Client: An arginine catches my eye at this site: it sits on a target loop between a proline and a threonine, with a leucine just beyond. The target is an NLP/P60 family protein from Vibrio, and the sequence may be one domain of it.
Target sequence: MKHTGTQTLVTLVAVFLLTACASGPENNPRAKVNIKKIDVQLESHVSSKKTDELFHFYKIWHKTPYRYGGTTHKGVDCSGFVQIAFAQLFHQSIPRTTHLQSHIGTPIDYDDRQYGDLVFFKTGFNTLHVGFYLEDNSFMHASSSKGVIISRMDSPYWADTFWQVRRVN
The starting binder is a nanobody, numbered here straight along its chain.
Starting binder: QVQLVQSGGGLVQAGGSLRLSCAASVRISSFLSMGWYRQAPGKQRELVADIANNGIIYYADSGKGRFTISRDNAKNTVYLQMNRLKPEDTAVYYCHADIEGDPELIAWGQGTQVTVSS

Modelled complex:
């Protein structure tokens, strides 16, 4: 069963250690609260580091103009930008073109999308577009009209053209 | 019109090696990427490897660590070196080239059979 709270997997493992011999009474509320606070603090610290890396990447690439076939700060196309982002942010190689990218990884249901998932759109007759998911219905991509930007998946245009989500491990 | 001509397939024993070649009729330095797909009997065509115009290389898990893609711009040729071949690698291998990023302008080679006997 898919669970929308997959981010809490680590926290649940900590709860299963309640049989530890030092729990007398076995359910010390103070000890459990402390374990939970430590887990939340660690999660927050990791999230802050990822946010800093994403912010720095976006600051460098923001408004880079769209250029068909481009892979430099002088211009990028959608799949070239996503390829660069995967190399720099996620340390993963993905193929060069949107068509190739649309066939890698595993299909992900729309509601299960997570940071770093590829998001695909059919934006015209036989025309594909790709970006990568951030959070809160936002994705980063190289827009043909606006260059590298963050857009919302639930805006009318992107919701209407949405195709699929894929996760690359 | 771009033509891709493949060579280097054939029959090989398990554990052996083959080198596939794909020569283009035009300069490959202007292509967005080149690479290989394969199709085994009864299976869908799958991407094996891709080399991008900026040099980034992708390998599918099925060949990672055993297959090496490379390109020689002077010869307008892309190579797939396949080592430690397994019977599961038996397939028709198709060279592809993405030209200008238009999905309708993907060029395909004629296909070459690779057969790996146990």
How does that binder meet the arginine?

Consultant: The arginine is Arg96 of the target. In the starting model, the binder's Asp50, in CDR2, hydrogen-bonds to its backbone, while Asn53 bonds to its side chain. Leu47 and His96 of the binder reach the neighbouring Leu100, and CDR3 runs on towards the target's Tyr68, Thr97 and Asn126. Every statement here about structure or binding rests on computed predictions, not on measurement.

Client: The first step makes two CDR3 mutations, His96 to Phe and Glu100 to Asp. What do the old residues do?

Consultant: His96 packs against the target's Leu100. Glu100 lies against Tyr68 and also bonds to it through its own backbone. The pair ranks higher than the start, so both mutations are carried forward. Phe96 still covers Leu100, and Asp100 keeps both contacts with Tyr68. Asn53 gains a bond to the backbone of Gly69, while Asp50 loses its touch on Leu100 and Ile106 its packing on His99. A likely reason is that phenylalanine is greasier than histidine and suits a leucine better, though the two mutations are not separated.

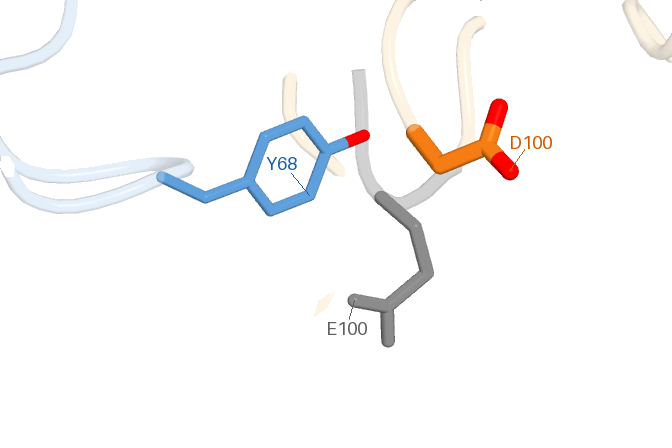
Close-up of Glu100 to Asp beside the target's Tyr68, with the old side chain gray, the new one orange and target residues blue. In every panel, a dashed line is a polar contact in that particular model; a bond that most other predictions lack is treated as absent in the text.

Client: Next, Asp50 to His in CDR2, with Ile106 to Val in CDR3?

Consultant: Asp50 packs on Pro95 and its side chain bonds to the backbone of Arg96; Ile106 only grazes His99. Computed binding goes down sharply, and the baseline stays. The model finds no placement it can trust, so there are no new contacts to read. Histidine gives up aspartate's negative charge close to an arginine, which may be the larger loss, since Ile106 has little contact to lose.

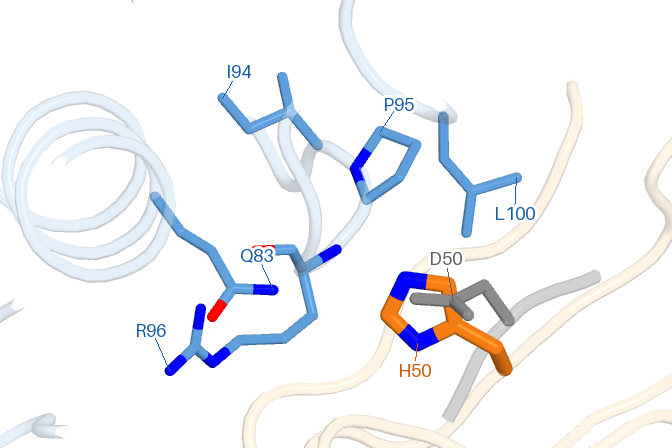
Close-up of Asp50 to His, with the target's Pro95, Arg96 and Leu100 among the residues drawn.

Client: What about two methionines, Leu32 to Met in CDR1 and Tyr58 to Met in CDR2?

Consultant: Leu32 packs on Gly69, Arg96 and Thr97 of the target, and Tyr58 on Ile94, Pro95 and Ile104. With both changed, the design ranks lower, and neither mutation is kept. Met32 touches Tyr68, Arg96 and Thr97; Met58 touches Ser93, Ile94 and Pro95. Asn53 loses its bond to the backbone of Gly69. Most of the packing survives, so the contacts do not clearly explain the drop.

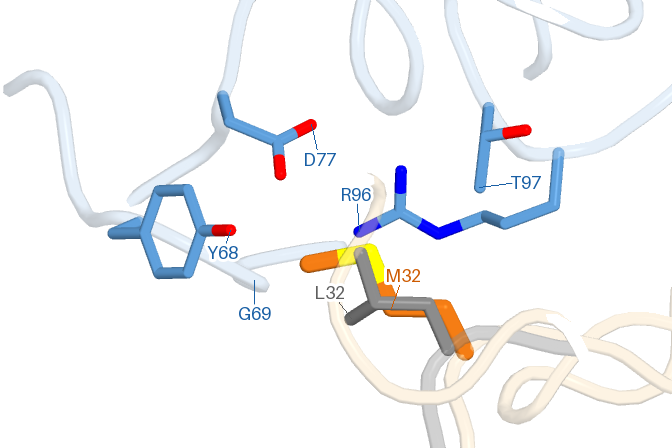
Close-up of Leu32 to Met, with the target's Tyr68, Arg96 and Thr97 among the residues drawn.

Client: Then Asn54 to Arg in CDR2, together with Asp100 to Ser in CDR3?

Consultant: Asn54 packs on Thr71 and hydrogen-bonds to Gln83, while Asp100 has its packing and backbone bond at Tyr68. The double mutant is predicted to bind worse, so the baseline is unchanged. Arg54 makes only light contact with Thr71 and Thr72. Ser100 keeps the backbone bond but not the packing, and Glu104 picks up a bond to Asn126. Arginine is much longer than asparagine and seems not to replace its compact contacts, though Ser100 may share the blame.

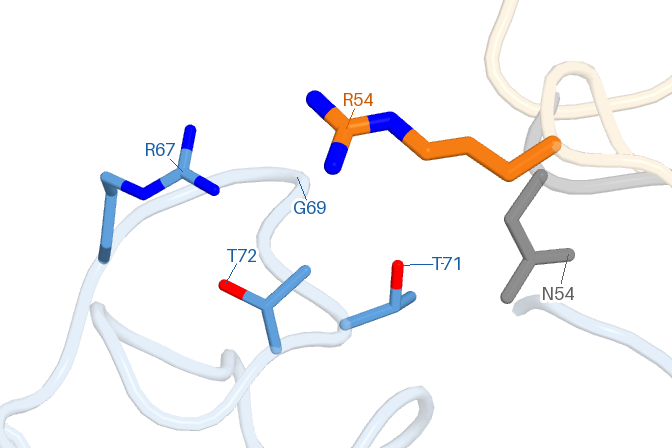
Close-up of Asn54 to Arg near the target's Thr71 and Thr72, with the old binder laid onto the new pose.

Client: The following step trims Ile56 to Val in CDR2 and builds up Gly101 to Tyr in CDR3. What is there beforehand?

Consultant: Ile56 packs on Gln83, and Gly101 makes slight contact with Tyr68 and Thr97. Computed binding goes up by a large margin, and this pair joins the baseline. Val56 now just brushes Gln83, but Tyr101 packs on Tyr68. Asp50 reaches Leu100, Asn54 bonds to Thr71 and Ile106 packs on His99. Against that, Leu32 leaves Thr97 and Asn53 loses its bonds to Gly69 and Arg96. The plausible gain is an aromatic side chain set against the target's tyrosine, where glycine offers none.

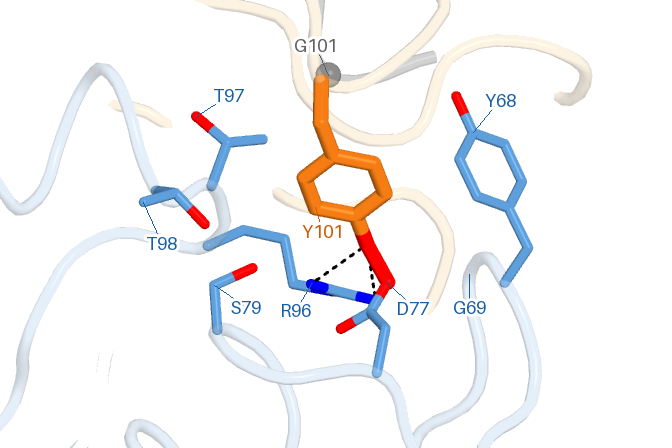
Close-up of Gly101 to Tyr, with the target's Tyr68 and Thr97 among the residues drawn.

Client: Now Ser33 to Asp in CDR1 and Tyr58 to Phe in CDR2. The second removes only a hydroxyl.

Consultant: Ser33 sits lightly against Arg96, Thr97 and Leu100, and Tyr58 packs on Ser93, Ile94 and Pro95. The pair ranks far lower and is dropped. No dependable placement comes out of the model, so the contacts cannot say which mutation does the harm. Aspartate does put a charge near the greasy Leu100, which is one possible cause.

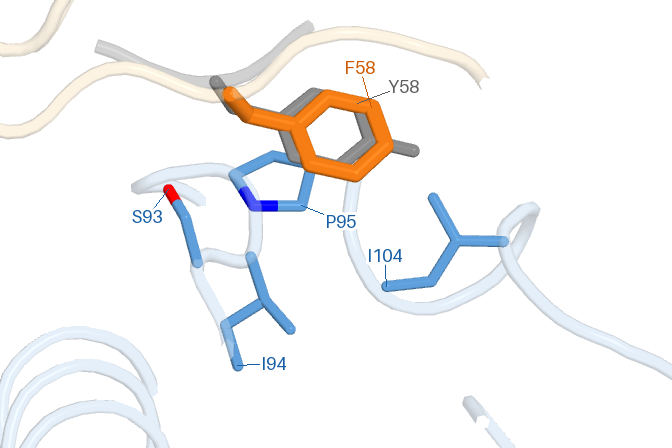
Close-up of Tyr58 to Phe beside the target's Ser93, Ile94, Pro95 and Ile104.

Client: Suppose Tyr101 goes back to Gly while Asp98 to Ile is made nearby, both in CDR3?

Consultant: Asp98 hydrogen-bonds to Thr97 and packs on it; Tyr101 packs on Tyr68. Together the mutations are predicted to bind much worse, and the baseline keeps Asp98 and Tyr101. Ile98 still packs on Thr97 but has no bond to it, and Gly101 offers Tyr68 only a backbone bond. The binder also shifts: Val56 gains packing on Gln83, while Asp50 loses Leu100, and Pro103 and Ile106 lose His99. Isoleucine's side chain cannot hydrogen-bond, which probably contributes alongside the lost tyrosine.

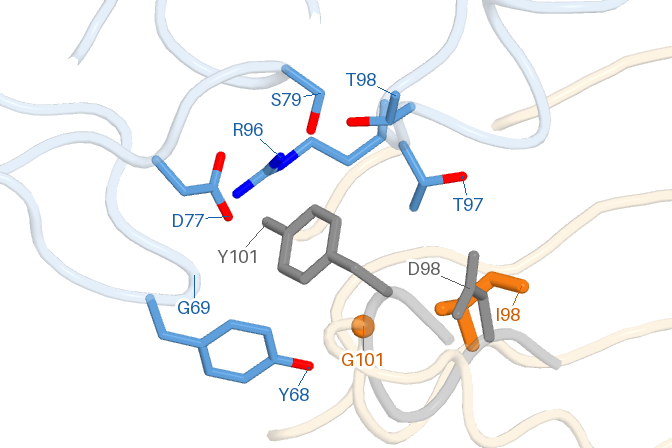
Close-up of Tyr101 to Gly and Asp98 to Ile, with the target's Tyr68 and Thr97 among the residues drawn.

Client: And Leu32 to Glu with Tyr58 to Ile?

Consultant: In the current baseline Leu32 packs on Gly69, and Tyr58 on Ser93, Ile94 and Pro95. Computed binding goes down steeply, so neither is adopted. Once more the model cannot settle on a credible pose. A charged glutamate is a poor stand-in for a greasy leucine, which may matter here, but Tyr58 changes too.

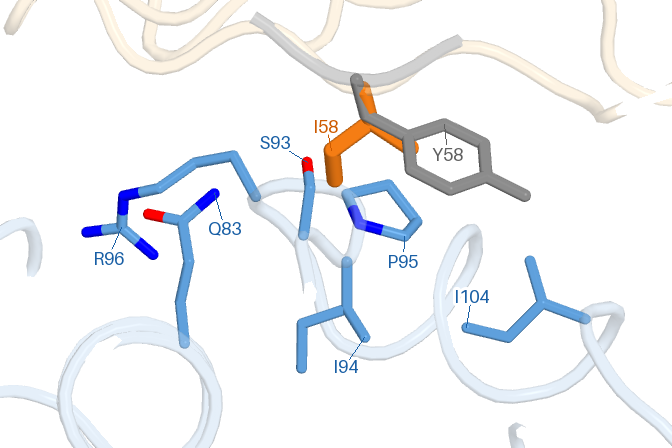
Close-up of Tyr58 to Ile near the target's Ser93, Ile94 and Pro95, with the variant laid onto the earlier design's pose.

Client: Further along CDR3, what of Asp102 to Ser and Pro103 to Gly?

Consultant: Asp102 has slight contact with Asn126, and Pro103 packs on His99. This design ranks higher than the baseline and replaces it. Ser102 packs on Asn126 and pairs with it backbone to backbone, while Gly103 forms a backbone bond to His99. Leu32 regains Thr97 and Leu105 packs on His99, although Tyr101 gives up its packing on Tyr68 and Ile106 its packing on His99. Glycine is far more flexible than proline, so the loop may fit itself to the target more easily.

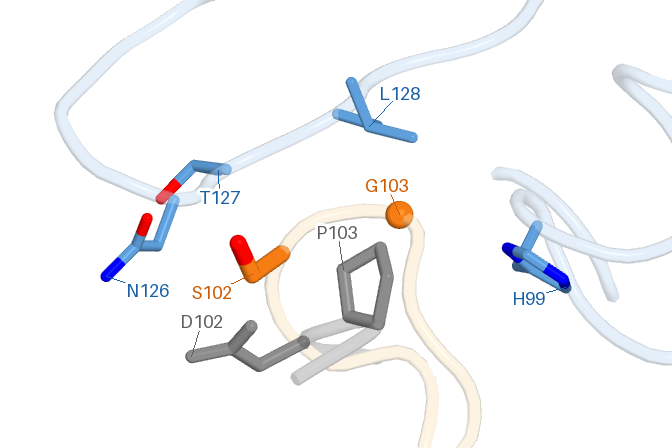
Close-up of Pro103 to Gly and Asp102 to Ser, with the target's His99 and Asn126 among the residues drawn.

Client: Asp98 comes up again, this time to Ser, with Glu104 to Asn.

Consultant: Asp98 still bonds to Thr97 and packs on it, whereas Glu104 merely brushes His99. The change is predicted to bind far worse, leaving the baseline as it is. Ser98 has only light contact with Thr97 and Leu100, and Asn104 with Asn126. The pose moves; Tyr58 gains Ile104 and Ile106 gains His99, but Leu32 leaves Tyr68, and Asp100 loses its bond to Ser79 and its packing on Thr97. Serine is shorter than aspartate and uncharged, so it may simply fail to hold Thr97.

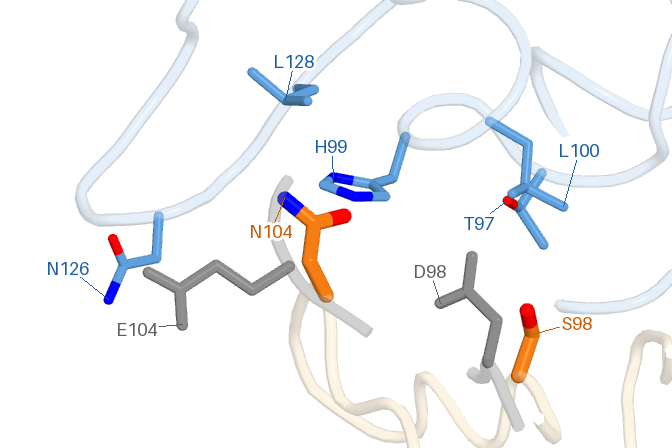
Close-up of Asp98 to Ser and Glu104 to Asn, with the target's Thr97, His99 and Asn126 among the residues drawn.

Client: Asp100 to Leu, with Leu105 to Pro?

Consultant: Asp100 is now busy: its side chain bonds to Ser79, to Thr98 and to the backbone of Thr98 and His99, and it packs on Thr97 and Thr98. Leu105 packs on His99. The pair ranks lower, though not drastically, and is not carried forward. Leu100 only skims Tyr68 and Thr97, while Pro105 still packs on His99. Tyr58 gains Ile104 and Tyr101 regains Tyr68, but Ser102 loses its backbone pairing with Asn126. Leucine cannot make aspartate's side-chain hydrogen bonds, a likely part of the cost.

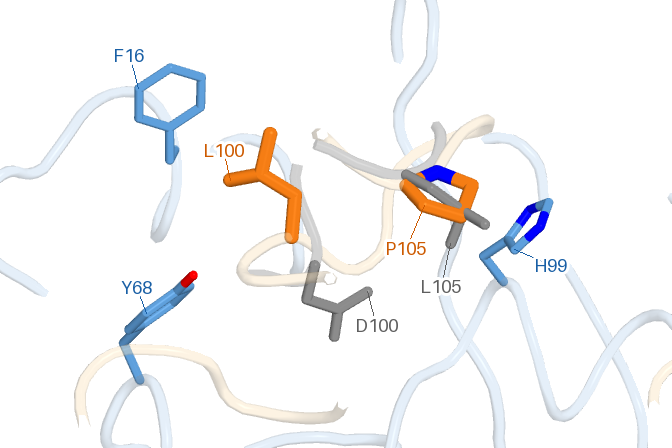
Close-up of Asp100 to Leu and Leu105 to Pro near the target's Tyr68 and His99, with the old binder laid onto the new pose.

Client: Would a big aromatic do better there: Asp100 to Trp, with Glu104 to Asp?

Consultant: The same network around Asp100 is at stake, and Glu104 has just its faint contact with His99. Computed binding goes down heavily, and Asp100 and Glu104 stay. Trp100 packs on Tyr68 and forms a backbone bond to it; Asp104 lightly touches Asn126. The binder shifts, with Tyr101 gaining Tyr68 and Ile106 gaining His99, but Ser102 loses Asn126 and Gly103 its bond to His99. Tryptophan is probably too bulky to take the place of a small acid.

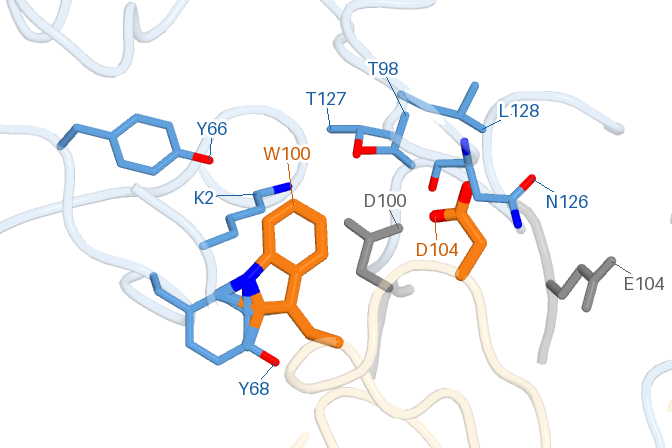
Close-up of Asp100 to Trp and Glu104 to Asp, with the target's Tyr68, Thr98 and Asn126 among the residues drawn and the old binder laid onto the new pose.

Client: Ser33 to Met and Tyr58 to Arg?

Consultant: Ser33 has its light contacts with Arg96, Thr97 and Leu100; Tyr58 packs on Ser93, Ile94 and Pro95. The design ranks far lower than the baseline, which stands. The predicted placement is too uncertain to give contacts. Arg58 would bring a second positive charge to a site that already holds Arg96, one possible objection among others.

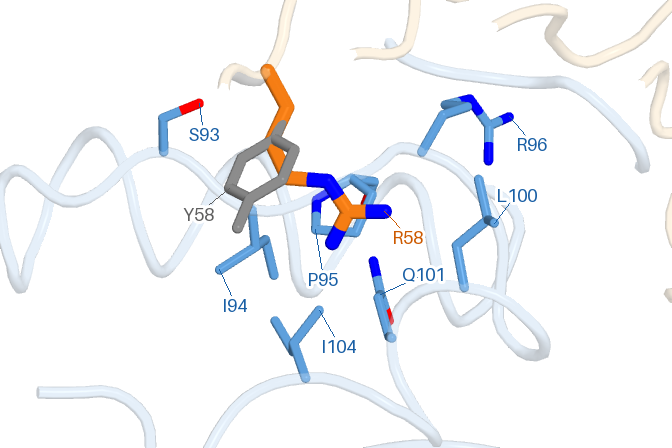
Close-up of Tyr58 to Arg, with the target's Ser93, Ile94 and Pro95 among the residues drawn and the variant laid onto the earlier design's pose.

Client: Leu32 to Glu returns, now with Asp100 to Leu.

Consultant: Leu32 packs on Tyr68, Arg96 and Thr97 in this baseline, and Asp100 holds its hydrogen bonds around Thr98. The combination is predicted to bind much worse and is rejected. Glu32 just touches Tyr68 and Thr97; Leu100 does little more with Tyr68, Thr97 and Asn126. Tyr58 gains Ile104, and Tyr101 gains packing and a backbone bond at Tyr68. However, Asp50 loses Pro95 and the Arg96 backbone, and Asn54 loses Thr71. Trading leucine's greasy surface for a charge, and aspartate's bonds for a greasy chain, plausibly costs on both sides.

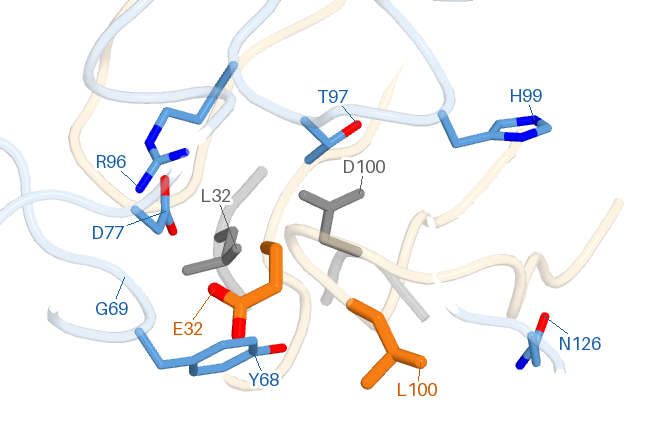
Close-up of Asp100 to Leu and Leu32 to Glu, with the target's Tyr68, Arg96 and Thr97 among the residues drawn.

Client: How does Leu32 to Pro fare with Tyr58 to Arg?

Consultant: The old residues pack as before, Leu32 on Tyr68, Arg96 and Thr97, and Tyr58 on Ser93, Ile94 and Pro95. Computed binding goes down by a wide margin, and the baseline holds. Arg58 actually bonds to the side chain and backbone of Ser93 and packs on Ile94 and Pro95, but Pro32 barely meets Thr97. In the shifted pose Tyr37 bonds to His99 and packs on it and His103, while Leu47 and Asp50 leave Pro95 and Asp50 loses the Arg96 backbone. Proline is smaller and stiffer than leucine, which may explain its weak contact.

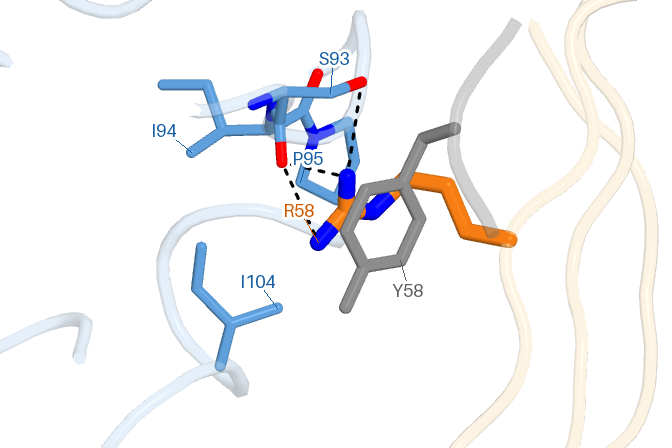
Close-up of Tyr58 to Arg beside the target's Ser93, Ile94, Pro95 and Ile104.

Client: Ser33 to Tyr, with Val56 back to Ile?

Consultant: Both old residues have only slight contacts, Ser33 with Arg96, Thr97 and Leu100, and Val56 with Gln83. Even so, the pair ranks far lower and is not kept. No reliable pose emerges. Tyrosine is much larger than serine, so crowding is a reasonable suspicion; isoleucine is what the starting design carries at position 56.

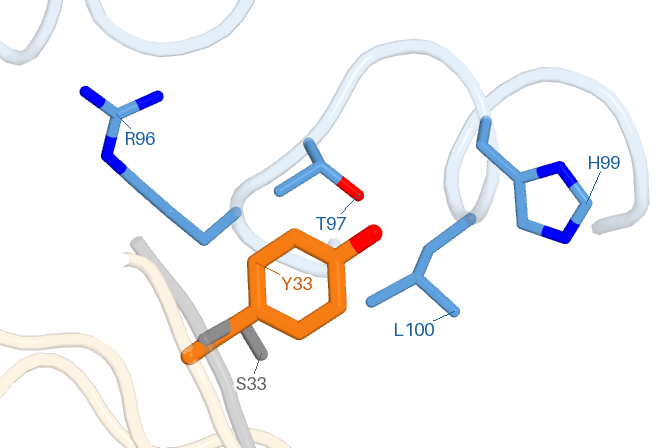
Close-up of Ser33 to Tyr near the target's Arg96, Thr97, His99 and Leu100, with the variant laid onto the earlier design's pose.

Client: And Ser33 to Asn, with Phe96 to Tyr?

Consultant: Ser33 is in the same light contact, and Phe96 packs on Leu100. The double mutant is predicted to bind far worse, so the baseline remains. Asn33 and Tyr96 both pack on Leu100, Asp100 bonds to Tyr68, and Tyr101 packs on Tyr68 and Gly69. Yet Leu32 leaves Tyr68, and Asp50 loses both Pro95 and its bond to the Arg96 backbone. The larger asparagine may disturb its neighbours, but Tyr96 could equally be involved.

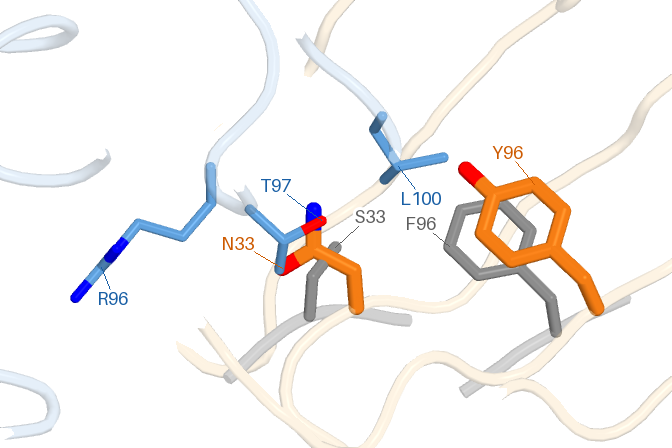
Close-up of Ser33 to Asn and Phe96 to Tyr beside the target's Arg96, Thr97 and Leu100.

Client: Which design stands at the end?

Consultant: The best is the baseline that includes Ser102 and Gly103. It carries six mutations from the start: Ile56 to Val, His96 to Phe, Glu100 to Asp, Gly101 to Tyr, Asp102 to Ser and Pro103 to Gly. It ranks far higher than the starting design, and its interface is predicted with confidence.
Final binder: QVQLVQSGGGLVQAGGSLRLSCAASVRISSFLSMGWYRQAPGKQRELVADIANNGVIYYADSGKGRFTISRDNAKNTVYLQMNRLKPEDTAVYYCFADIDYSGELIAWGQGTQVTVSS

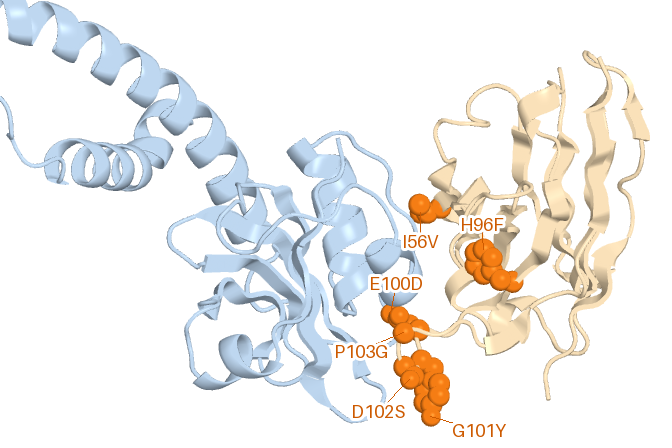
The whole final complex, with the target pale blue, the binder pale orange and the side chains that differ from the start shown as orange spheres.

Client: So what does this target want from a binder?

Consultant: The predictions favor an acid at position 50, bonding to the Arg96 backbone, and acids at 98 and 100, which hold Thr97 and the Ser79 to His99 stretch. They favor greasy side chains at 32, across Tyr68, Arg96 and Thr97, and at 47 and 96, against Leu100. Tyr58 suits the patch of Ser93, Ile94 and Pro95; all four replacements rank lower, though always alongside another mutation. Position 33 seems to want something small, since every larger residue tried there ranks far lower, again never alone.

Tyr101 appears helpful, but its packing on Tyr68 is absent from the final model, so the reason is unsettled. Ser102 and Gly103 together favor backbone bonds to Asn126 and His99. What to avoid is charge or proline at 32, bulk at 33, and loss of the acids at 50, 98 and 100. Because every step changes two residues, these remain predicted preferences, not proven rules.